Side-chain swaps in a minibinder against a DUF1572 protein

The target is a DUF1572 domain-containing protein from Bacteroidota.

Target sequence: MNIEDIKGVRTQFEYYRTLADKTILIFSQDELNHKVSDGSNSIAMIMRHITGNLLSRFTNFFTEDGDKPWRNRDDEFQDGIYDKHELITNWDKAWNVLFQTLDSITEENINTVVKIRNQNHTVAEALYRQLAHYPYHIGQIVFIGKMIRNTEWQSLSIPKNMSKEYNKEVYNYTK

Starting binder sequence: SRKERENIKINADYIAAVIELRRETRMARVKAEKSGSPGDDARFQELKSRLSALAREFRQVAIEQGNDDAVFTADYLAPL

Computed backbone of the complex, before any changes:
């Protein structure tokens, strides 16, 4: 992996964060905490999991193990009603830690060996590990969001012609 | 109510548009910082200005709706 490959990695993380944000930011706190069934994960729980994982892997990326002693994965999936503004604030902070880490990679440090659960990883291996992991969970967020959005869309019952005119107006934001 | 459902749709469309513009603006900032080129910086500044304008427009719409959560979201999405 070379410095130019970091641009591609950043592009992929930006894409998936954007995909998740489009789902997350349109929902109320109740919708973010909604569970499809007992024992399923809410969007809020998955957000807490990605947030905790981002902070664990990328805080002090070059100098600390990617499995932080303060991280509690089971707690990320604990039942509860989570505050929307806190979820979003923590989500943003955690993604910024990743992007700051990507910005800190240079020709001088790109060959550093880092540890995750005391296992050696190249910088490339550590990044690809997370680039495989987060899209999995973001797919779950998007899927749950489509289930909720489909129910809400049906209950809203807006006219088809009105919907088409409105979407055309908004999507042509360059006017 | 019908008005509430219409506002949810309006806000969702604004949020999607702002998110895409925010992503484009971040990528332009990174490019400008790495290149140091006046042209890349000008593109970044243009996108930042457009993002600020769209976020302010959404914020005003949210205020007129009386929707404090939408105001929070507009402020969160703004470039500052």
């Amino acid at each position: 992996m070379n410095i130019e490959d970091i641009k591609g990695v950043r592009t992929q993380f930006e894409y998936y964060r954007t995909l998740a944000d489009k789902t997350i930011l349109i929902f109320s706190q109740d919708e973010l905490n909604h569970k499809v069934s007992d024992g399923s994960n809410s969007i809020a729980m998955i957000m807490r999991h990605i947030t905790g994982n981002l902070l664990s892997r990328f805080t002090n990326f070059f100098t600390e193990d990617g499995d932080k002693p303060w991280r509690n994965r089971d707690d990320e999936f604990q039942d509860g009603i989570y505050d929307k503004h806190e979820l979003i604030t923590n989500w943003d902070k955690a993604w910024n830690v990743l992007f700051q880490t990507l910005d800190s990679i240079t020709e001088e440090n790109i060959n550093t060996v880092v540890k995750i659960r005391n296992q050696n990883h190249t910088v490339a291996e550590a990044l690809y590990r997370q680039l495989a992991h987060y899209p999995y969970h973001i797919g779950q967020i998007v899927f749950i969001g489509k289930m909720i959005r489909n129910t809400e869309w049906q209950s809203l019952s807006i006219p088809k012609n009105m919907s088409k005119e409105y979407n055309k107006e908004v999507y042509n934001y360059t006017k | 109510s019908r008005k509430e459902r219409e506002n949810i749709k309006i806000n969702a469309d604004y949020i999607a548009a702002v998110i895409e513009l925010r992503r484009e603006t971040r990528m332009a900032r990174v490019k400008a910082e790495k290149s140091g080129s006046p042209g890349d910086d000008a593109r970044f500044q243009e996108l930042k200005s457009r993002l600020s304008a769209l976020a302010r427009e959404f914020r005003q719409v949210a205020i007129e709706q009386g929707n404090d959560d939408a105001v929070f979201t507009a402020d969160y999405l703004a470039p500052l």

All structures and binding effects described here are computed predictions, and none has been measured.

Design 1. Is the binder swap D13E likely to harm binding? Result: No, it is predicted to be neutral. Neither aspartate nor the longer glutamate makes steady contact with the target from this spot on helix 1. Elsewhere, binder E20 loses its packing and salt bridge with target K22, at no evident cost. The parent sequence, meaning the best design so far, remains the starting binder.

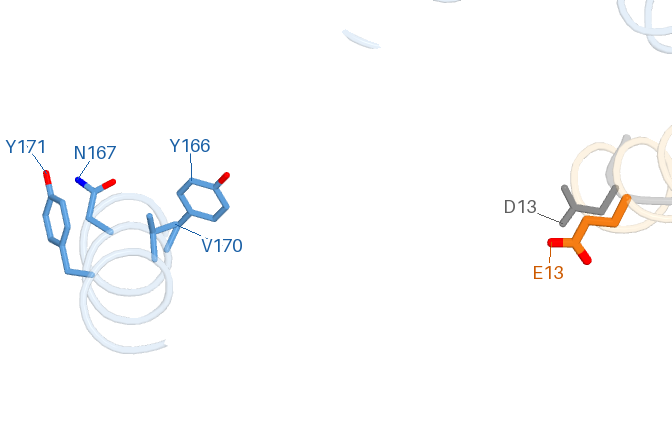
D13E near target Y166, N167, V170 and Y171, with the old side chain in gray, the new one in orange and target residues in blue. Only one of the repeated predictions is pictured each time, with dashes for its possible hydrogen bonds; some don't hold up in repeat predictions, and the text doesn't count them.

Design 2. Is the I8R/R23F variant an improvement over the parent sequence? Result: Yes, a large predicted improvement. On helix 1, binder I8 has no steady partner, whereas R8 forms a salt bridge with target E31. Binder R23 rests only against target Y15, while F23 lies across E14, Y15 and T18, a patch that plausibly suits a flat, nonpolar ring. The pose shifts, bringing binder F72 against target I88 and binder T73 against target L25. Neither swap is tested alone, so the credit belongs to the pair, and both enter the parent sequence.

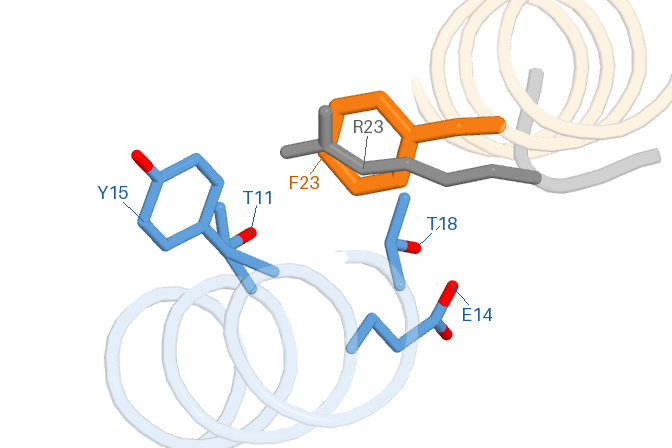
R23F beside target T11, E14, Y15 and T18.

Design 3. Is binding lower or higher after E20D? Result: Neither; predicted binding is essentially the same. The shorter acid on helix 1 keeps the salt bridge with target K22 but no longer packs against it, which suggests that charge matters more here than length. Binder A12 gains contact with target I26, and binder I19 replaces F23 against target T18. The swap is not kept.

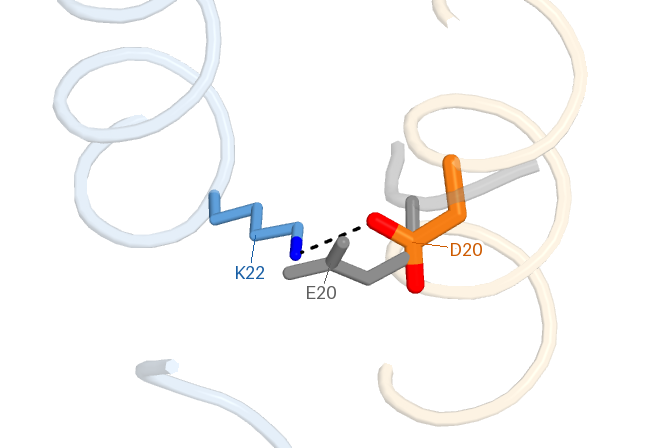
E20D beside target K22.

Design 4. Claim: the R5L variant and the parent sequence bind about equally. True or false? Result: True, according to the prediction. Arginine and leucine both lean on target L156 from the start of helix 1, so a hydrocarbon stretch seems sufficient for that contact. The pose shifts and adds contacts, including a hydrogen bond from binder D13 to target Y166, without a clear benefit. The parent sequence keeps R5.

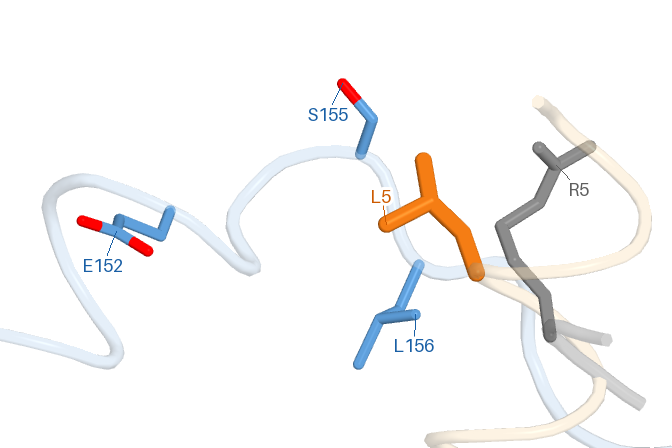
R5L near target E152, S155 and L156.

Design 5. Is R26K/F72T/T73Y likely to harm binding? Result: Yes, the predicted harm is large. On helix 3, binder F72 covers target H85 and I88, and the small T72 holds neither. The bulky Y73 meets target K84 and I88, where T73 touched L25. As the pose shifts, binder D69 loses its salt bridge to target K84, and binder Y76 leaves target I88. On helix 1, K26 gains a salt bridge with target E14. Disrupted helix 3 packing is a likely cause, though no swap is isolated. All three are dropped.

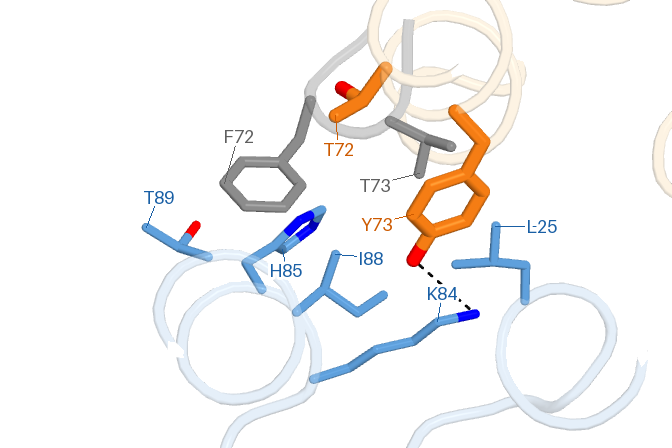
F72T and T73Y with target L25, K84, H85, I88 and T89.

Design 6. Does R8K/E20R improve on the parent sequence? Result: No, it is predicted to be a large step backward. Binder K8 pairs with target E152 instead of E31, the partner of R8. Binder R20 loses the packing and salt bridge that E20 makes with target K22, as might be expected when a positive charge faces a lysine. The pose shifts, and binder F23 slips off target Y15. Either swap or both could be responsible, and neither is kept.

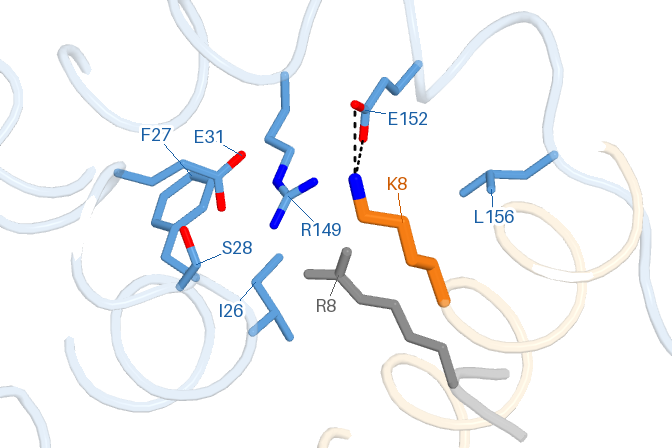
R8K with target I26, E31, R149 and E152 among its neighbors.

Design 7. Is binding lower or higher after K9R/Y76F/L77I? Result: Neither; the computed binding is about the same. On helix 3, F76 lacks the hydroxyl that bonds Y76 to target R17, but its ring still sits against target L25, I88 and D92. Binder I77 only grazes target L25, which L77 contacts fully. On helix 1, R9 reaches target L156 where K9 had no steady partner, and R22 gains a salt bridge with target D21 in the shifted pose. Gains may offset losses, or the ring may matter more than its hydroxyl. The parent sequence stands.

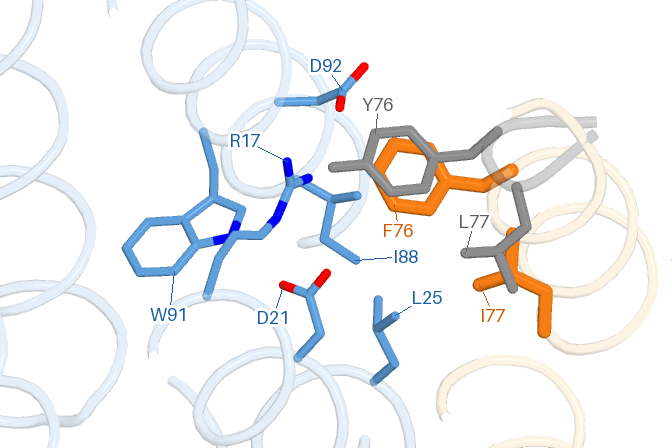
Y76F and L77I with target R17, D21, L25, I88, W91 and D92.

Design 8. Claim: I15V/E20D/T73A binds about as well as the parent sequence. True or false? Result: True, the two are predicted to bind about equally. All three side chains shrink. Binder V15 still meets target L25 and I26, and binder D20 keeps the salt bridge to target K22, while A73 on helix 3 nearly loses target L25. The pose shifts and binder F23 leaves target Y15 and T18, so the contacts do not fully explain the even outcome. None of the swaps is kept.

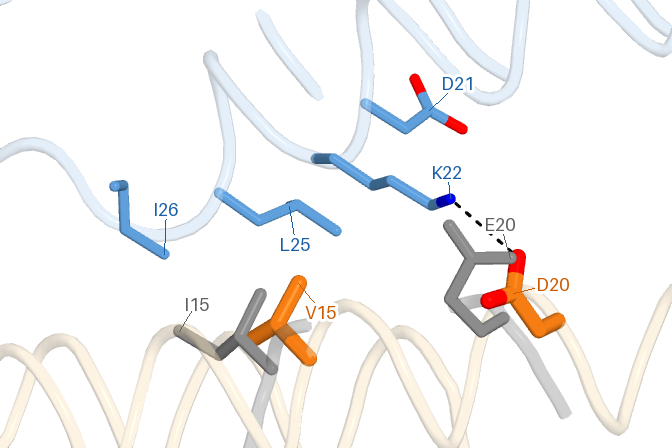
I15V and E20D beside target D21, K22, L25 and I26.

Design 9. Is I19A likely to harm binding? Result: No, it is predicted to be beneficial. In the middle of helix 1, binder I19 presses against target D21, K22 and L25, whereas A19 touches only K22. With the smaller residue in place, binder R22 gains a salt bridge to target D21. The branched isoleucine may crowd this partly charged surface, and alanine also favors a helix, so fewer contacts need not mean a poorer fit. I19A joins the parent sequence.

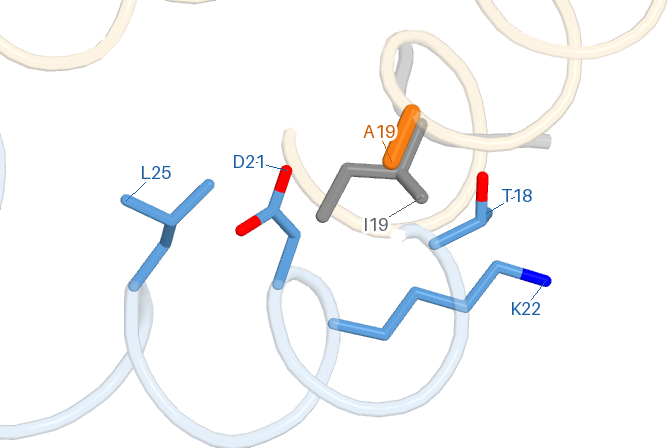
I19A facing target T18, D21, K22 and L25.

Design 10. Is the R26M/M27V variant an improvement over the parent sequence? Result: No, it is predicted to be on par. On helix 1, R26 forms a salt bridge with target E14 but also sits near the positive target R17. Binder M26 simply rests against E14, so removing an attraction and a repulsion together may even out. Binder V27 only brushes target T11, whereas M27 spans T11 and E14. The parent sequence is unchanged.

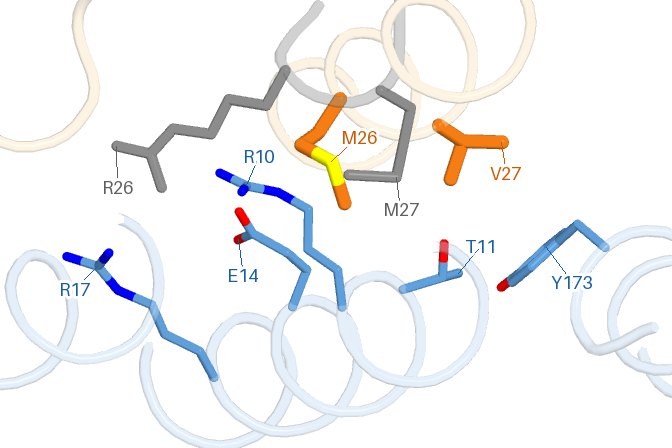
R26M and M27V with target R10, T11, E14 and R17.

Design 11. Is binding lower or higher after A19G/L77A? Result: Predicted binding is much lower. Binder G19 lacks the methyl group that A19 sets against target K22, and A77 on helix 3 no longer reaches target L25. The pose shifts, and the salt bridge from binder R22 to target D21 disappears. Glycine may loosen helix 1, while alanine at 77 removes hydrophobic cover, but this design cannot separate the two effects. Both swaps are dropped.

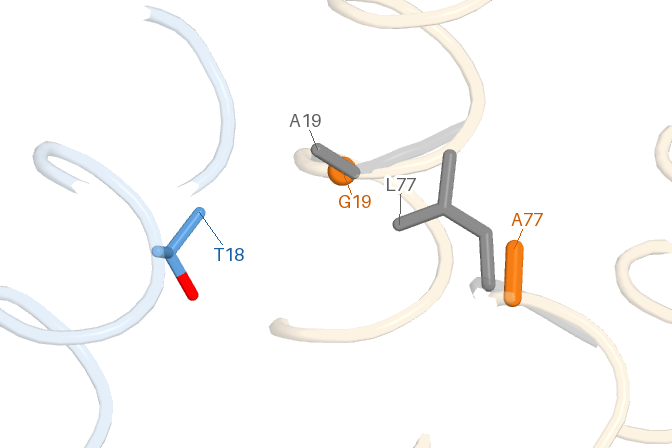
A19G and L77A with target T18, the old binder laid onto the new pose.

Design 12. Claim: A19Q/F23T/D69S and the parent sequence bind about equally. True or false? Result: False; the variant is predicted to bind far worse. Binder T23 loses the hold of F23 on target E14, Y15 and T18. On helix 3, S69 gives up the salt bridge to target K84 and the hydrogen bond to target H85. The binder takes a different pose, with Q19 bonding to the backbone of target W70 instead of touching K22. Changing several anchors at once probably undoes the original fit, and no swap is kept.

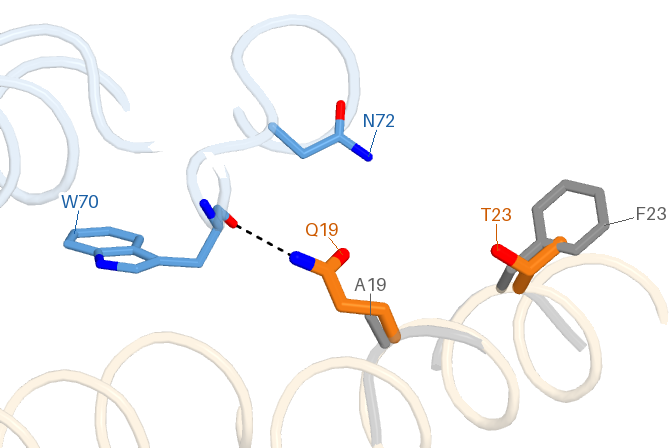
A19Q and F23T with target W70 and N72, the old binder laid onto the new pose.

Design 13. Is I15V alone likely to harm binding? Result: No, it is expected to be neutral. Valine is one carbon smaller than isoleucine, yet from helix 1 it reaches the same target residues, L25 and I26, and no other contact changes. Together with design 8, this suggests that either branched nonpolar side chain satisfies the patch. The parent sequence keeps I15.

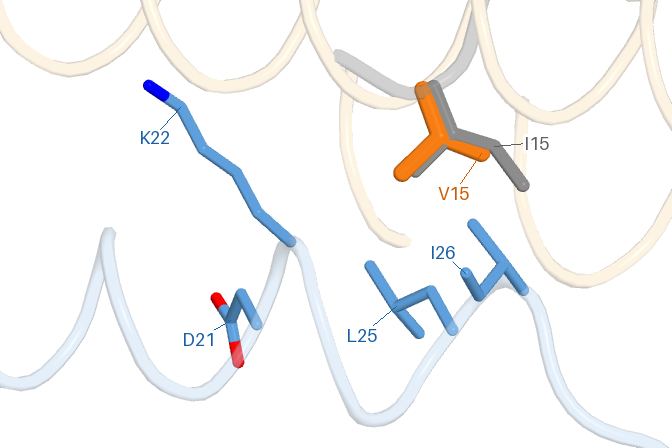
I15V beside target D21, K22, L25 and I26.

Design 14. Does R8K/D69Y/Y76W improve on the parent sequence? Result: No, the prediction is a large step backward. The variant cannot be placed reliably on the target, so its contacts are unknown. In the parent sequence, R8 pairs with target E31, D69 pairs with target K84, and Y76 bonds to target R17 and D21 while nestling against L25, I88 and D92. Losing the acid or crowding that site with tryptophan could hurt, as could shortening residue 8, but these are only inferences. The swaps are dropped.

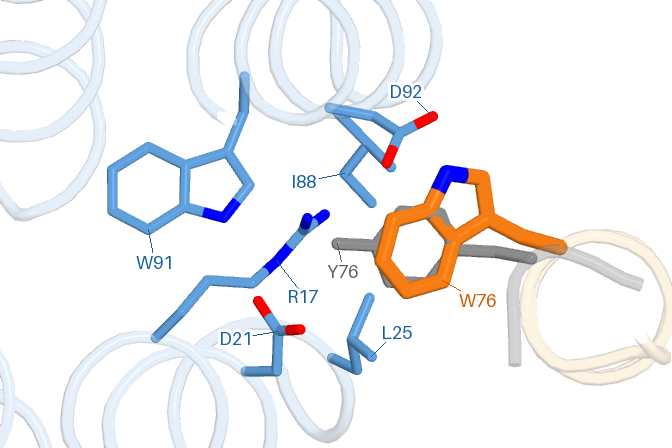
Y76W with target R17, D21, L25, I88, W91 and D92.

Design 15. Is binding lower or higher after E20D/K34D/P79N? Result: Predicted binding is higher. Late in helix 1, binder K34 lies against target K7, another positive residue. D34 turns that contact into a salt bridge, although it also sits near the negative target E4. Binder D20 keeps the salt bridge with target K22 and adds packing, while loop residue N79 just skims target D92, where P79 had no steady contact. The charge reversal is a plausible contributor, but no variant isolates it. All three swaps enter the parent sequence.

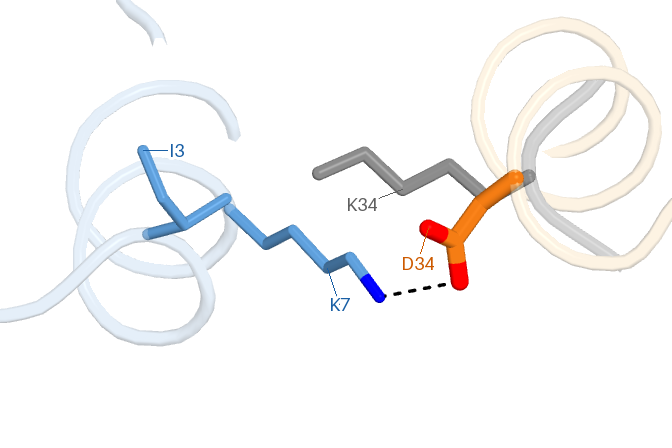
K34D near target I3 and K7.

Design 16. Claim: the R5M variant and the parent sequence bind about equally. True or false? Result: True, their modelled binding is about equal. In this parent sequence, R5 has no steady target contact. M5 settles against target W153 and L156, and binder A12 picks up target I26. Methionine suits such nonpolar neighbors, yet the added contacts bring no clear gain, and the swap is not kept.

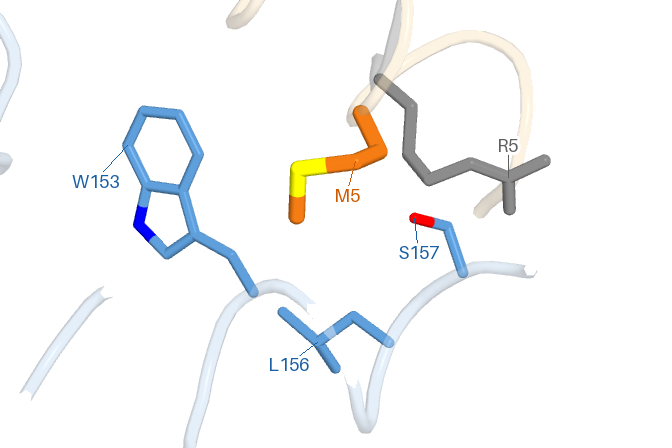
R5M near target W153, L156 and S157.

Design 17. Is R5L/I15V likely to harm binding? Result: No, the pair is predicted to be neutral. Binder L5 gains a contact with target L156 that R5 lacks here, binder V15 holds target L25 and I26 as I15 does, and binder A12 again meets target I26. This agrees with designs 4 and 13, where each helix 1 swap is tolerated alone. The parent sequence stays as it is.

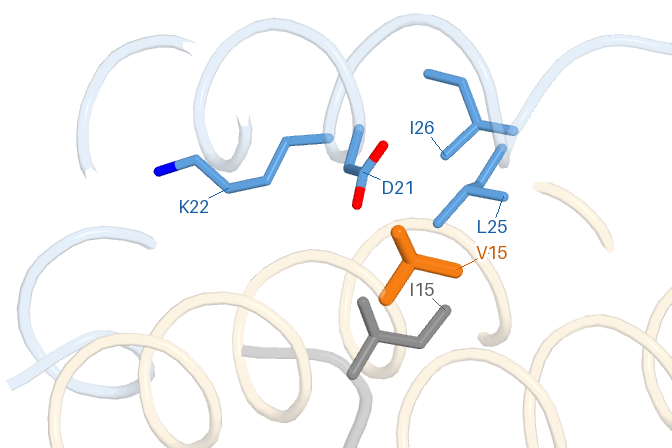
I15V with target D21, K22, L25 and I26.

The best design overall is design 15, which carries I8R/I19A/E20D/R23F/K34D/P79N relative to the start. It is predicted to bind far better than the starting binder, and its interface is modelled with confidence.

Final binder sequence: SRKERENRKINADYIAAVADLRFETRMARVKAEDSGSPGDDARFQELKSRLSALAREFRQVAIEQGNDDAVFTADYLANL

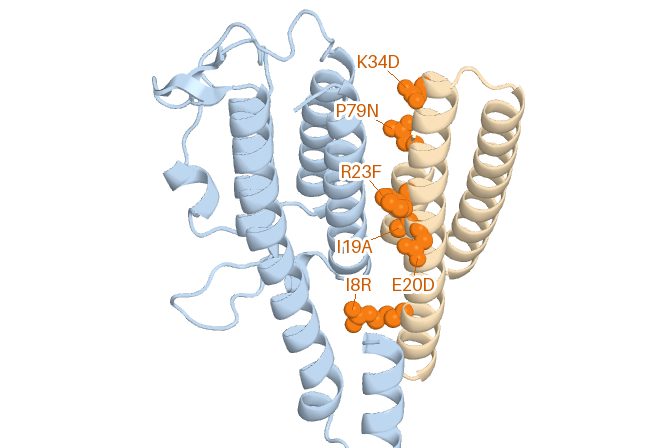
The whole final complex, with the target in pale blue, the binder in pale orange and side chains that differ from the start as orange spheres.

What does this target want from a binder? On helix 1, the predictions favor a small residue at 19, where alanine beats isoleucine opposite target K22, the only gain traced to a single swap. They also favor phenylalanine at 23, over target E14, Y15 and T18, together with arginine at 8, paired with target E31. Either acid serves at binder position 20, facing target K22, and the best design adds an acid at 34, facing target K7. Isoleucine or valine at 15 covers target L25 and I26.

On helix 3, the favored designs keep an acid at 69 for target K84, phenylalanine at 72 for target H85 and I88, a small residue at 73 and a sizable aliphatic one at 77 near target L25. Tyrosine or phenylalanine fits at binder position 76, against target L25, I88 and D92.

The predictions disfavor combinations that put lysine at binder position 8, glycine or glutamine at 19, or arginine at 20. The same goes for those that strip the ring from 23 or 72, remove the acid at 69, enlarge 73 or 76, or cut 77 to alanine. Each of these warnings comes from swaps made together, so none is established alone. Extra nonpolar contact at binder position 5 brings no clear predicted benefit.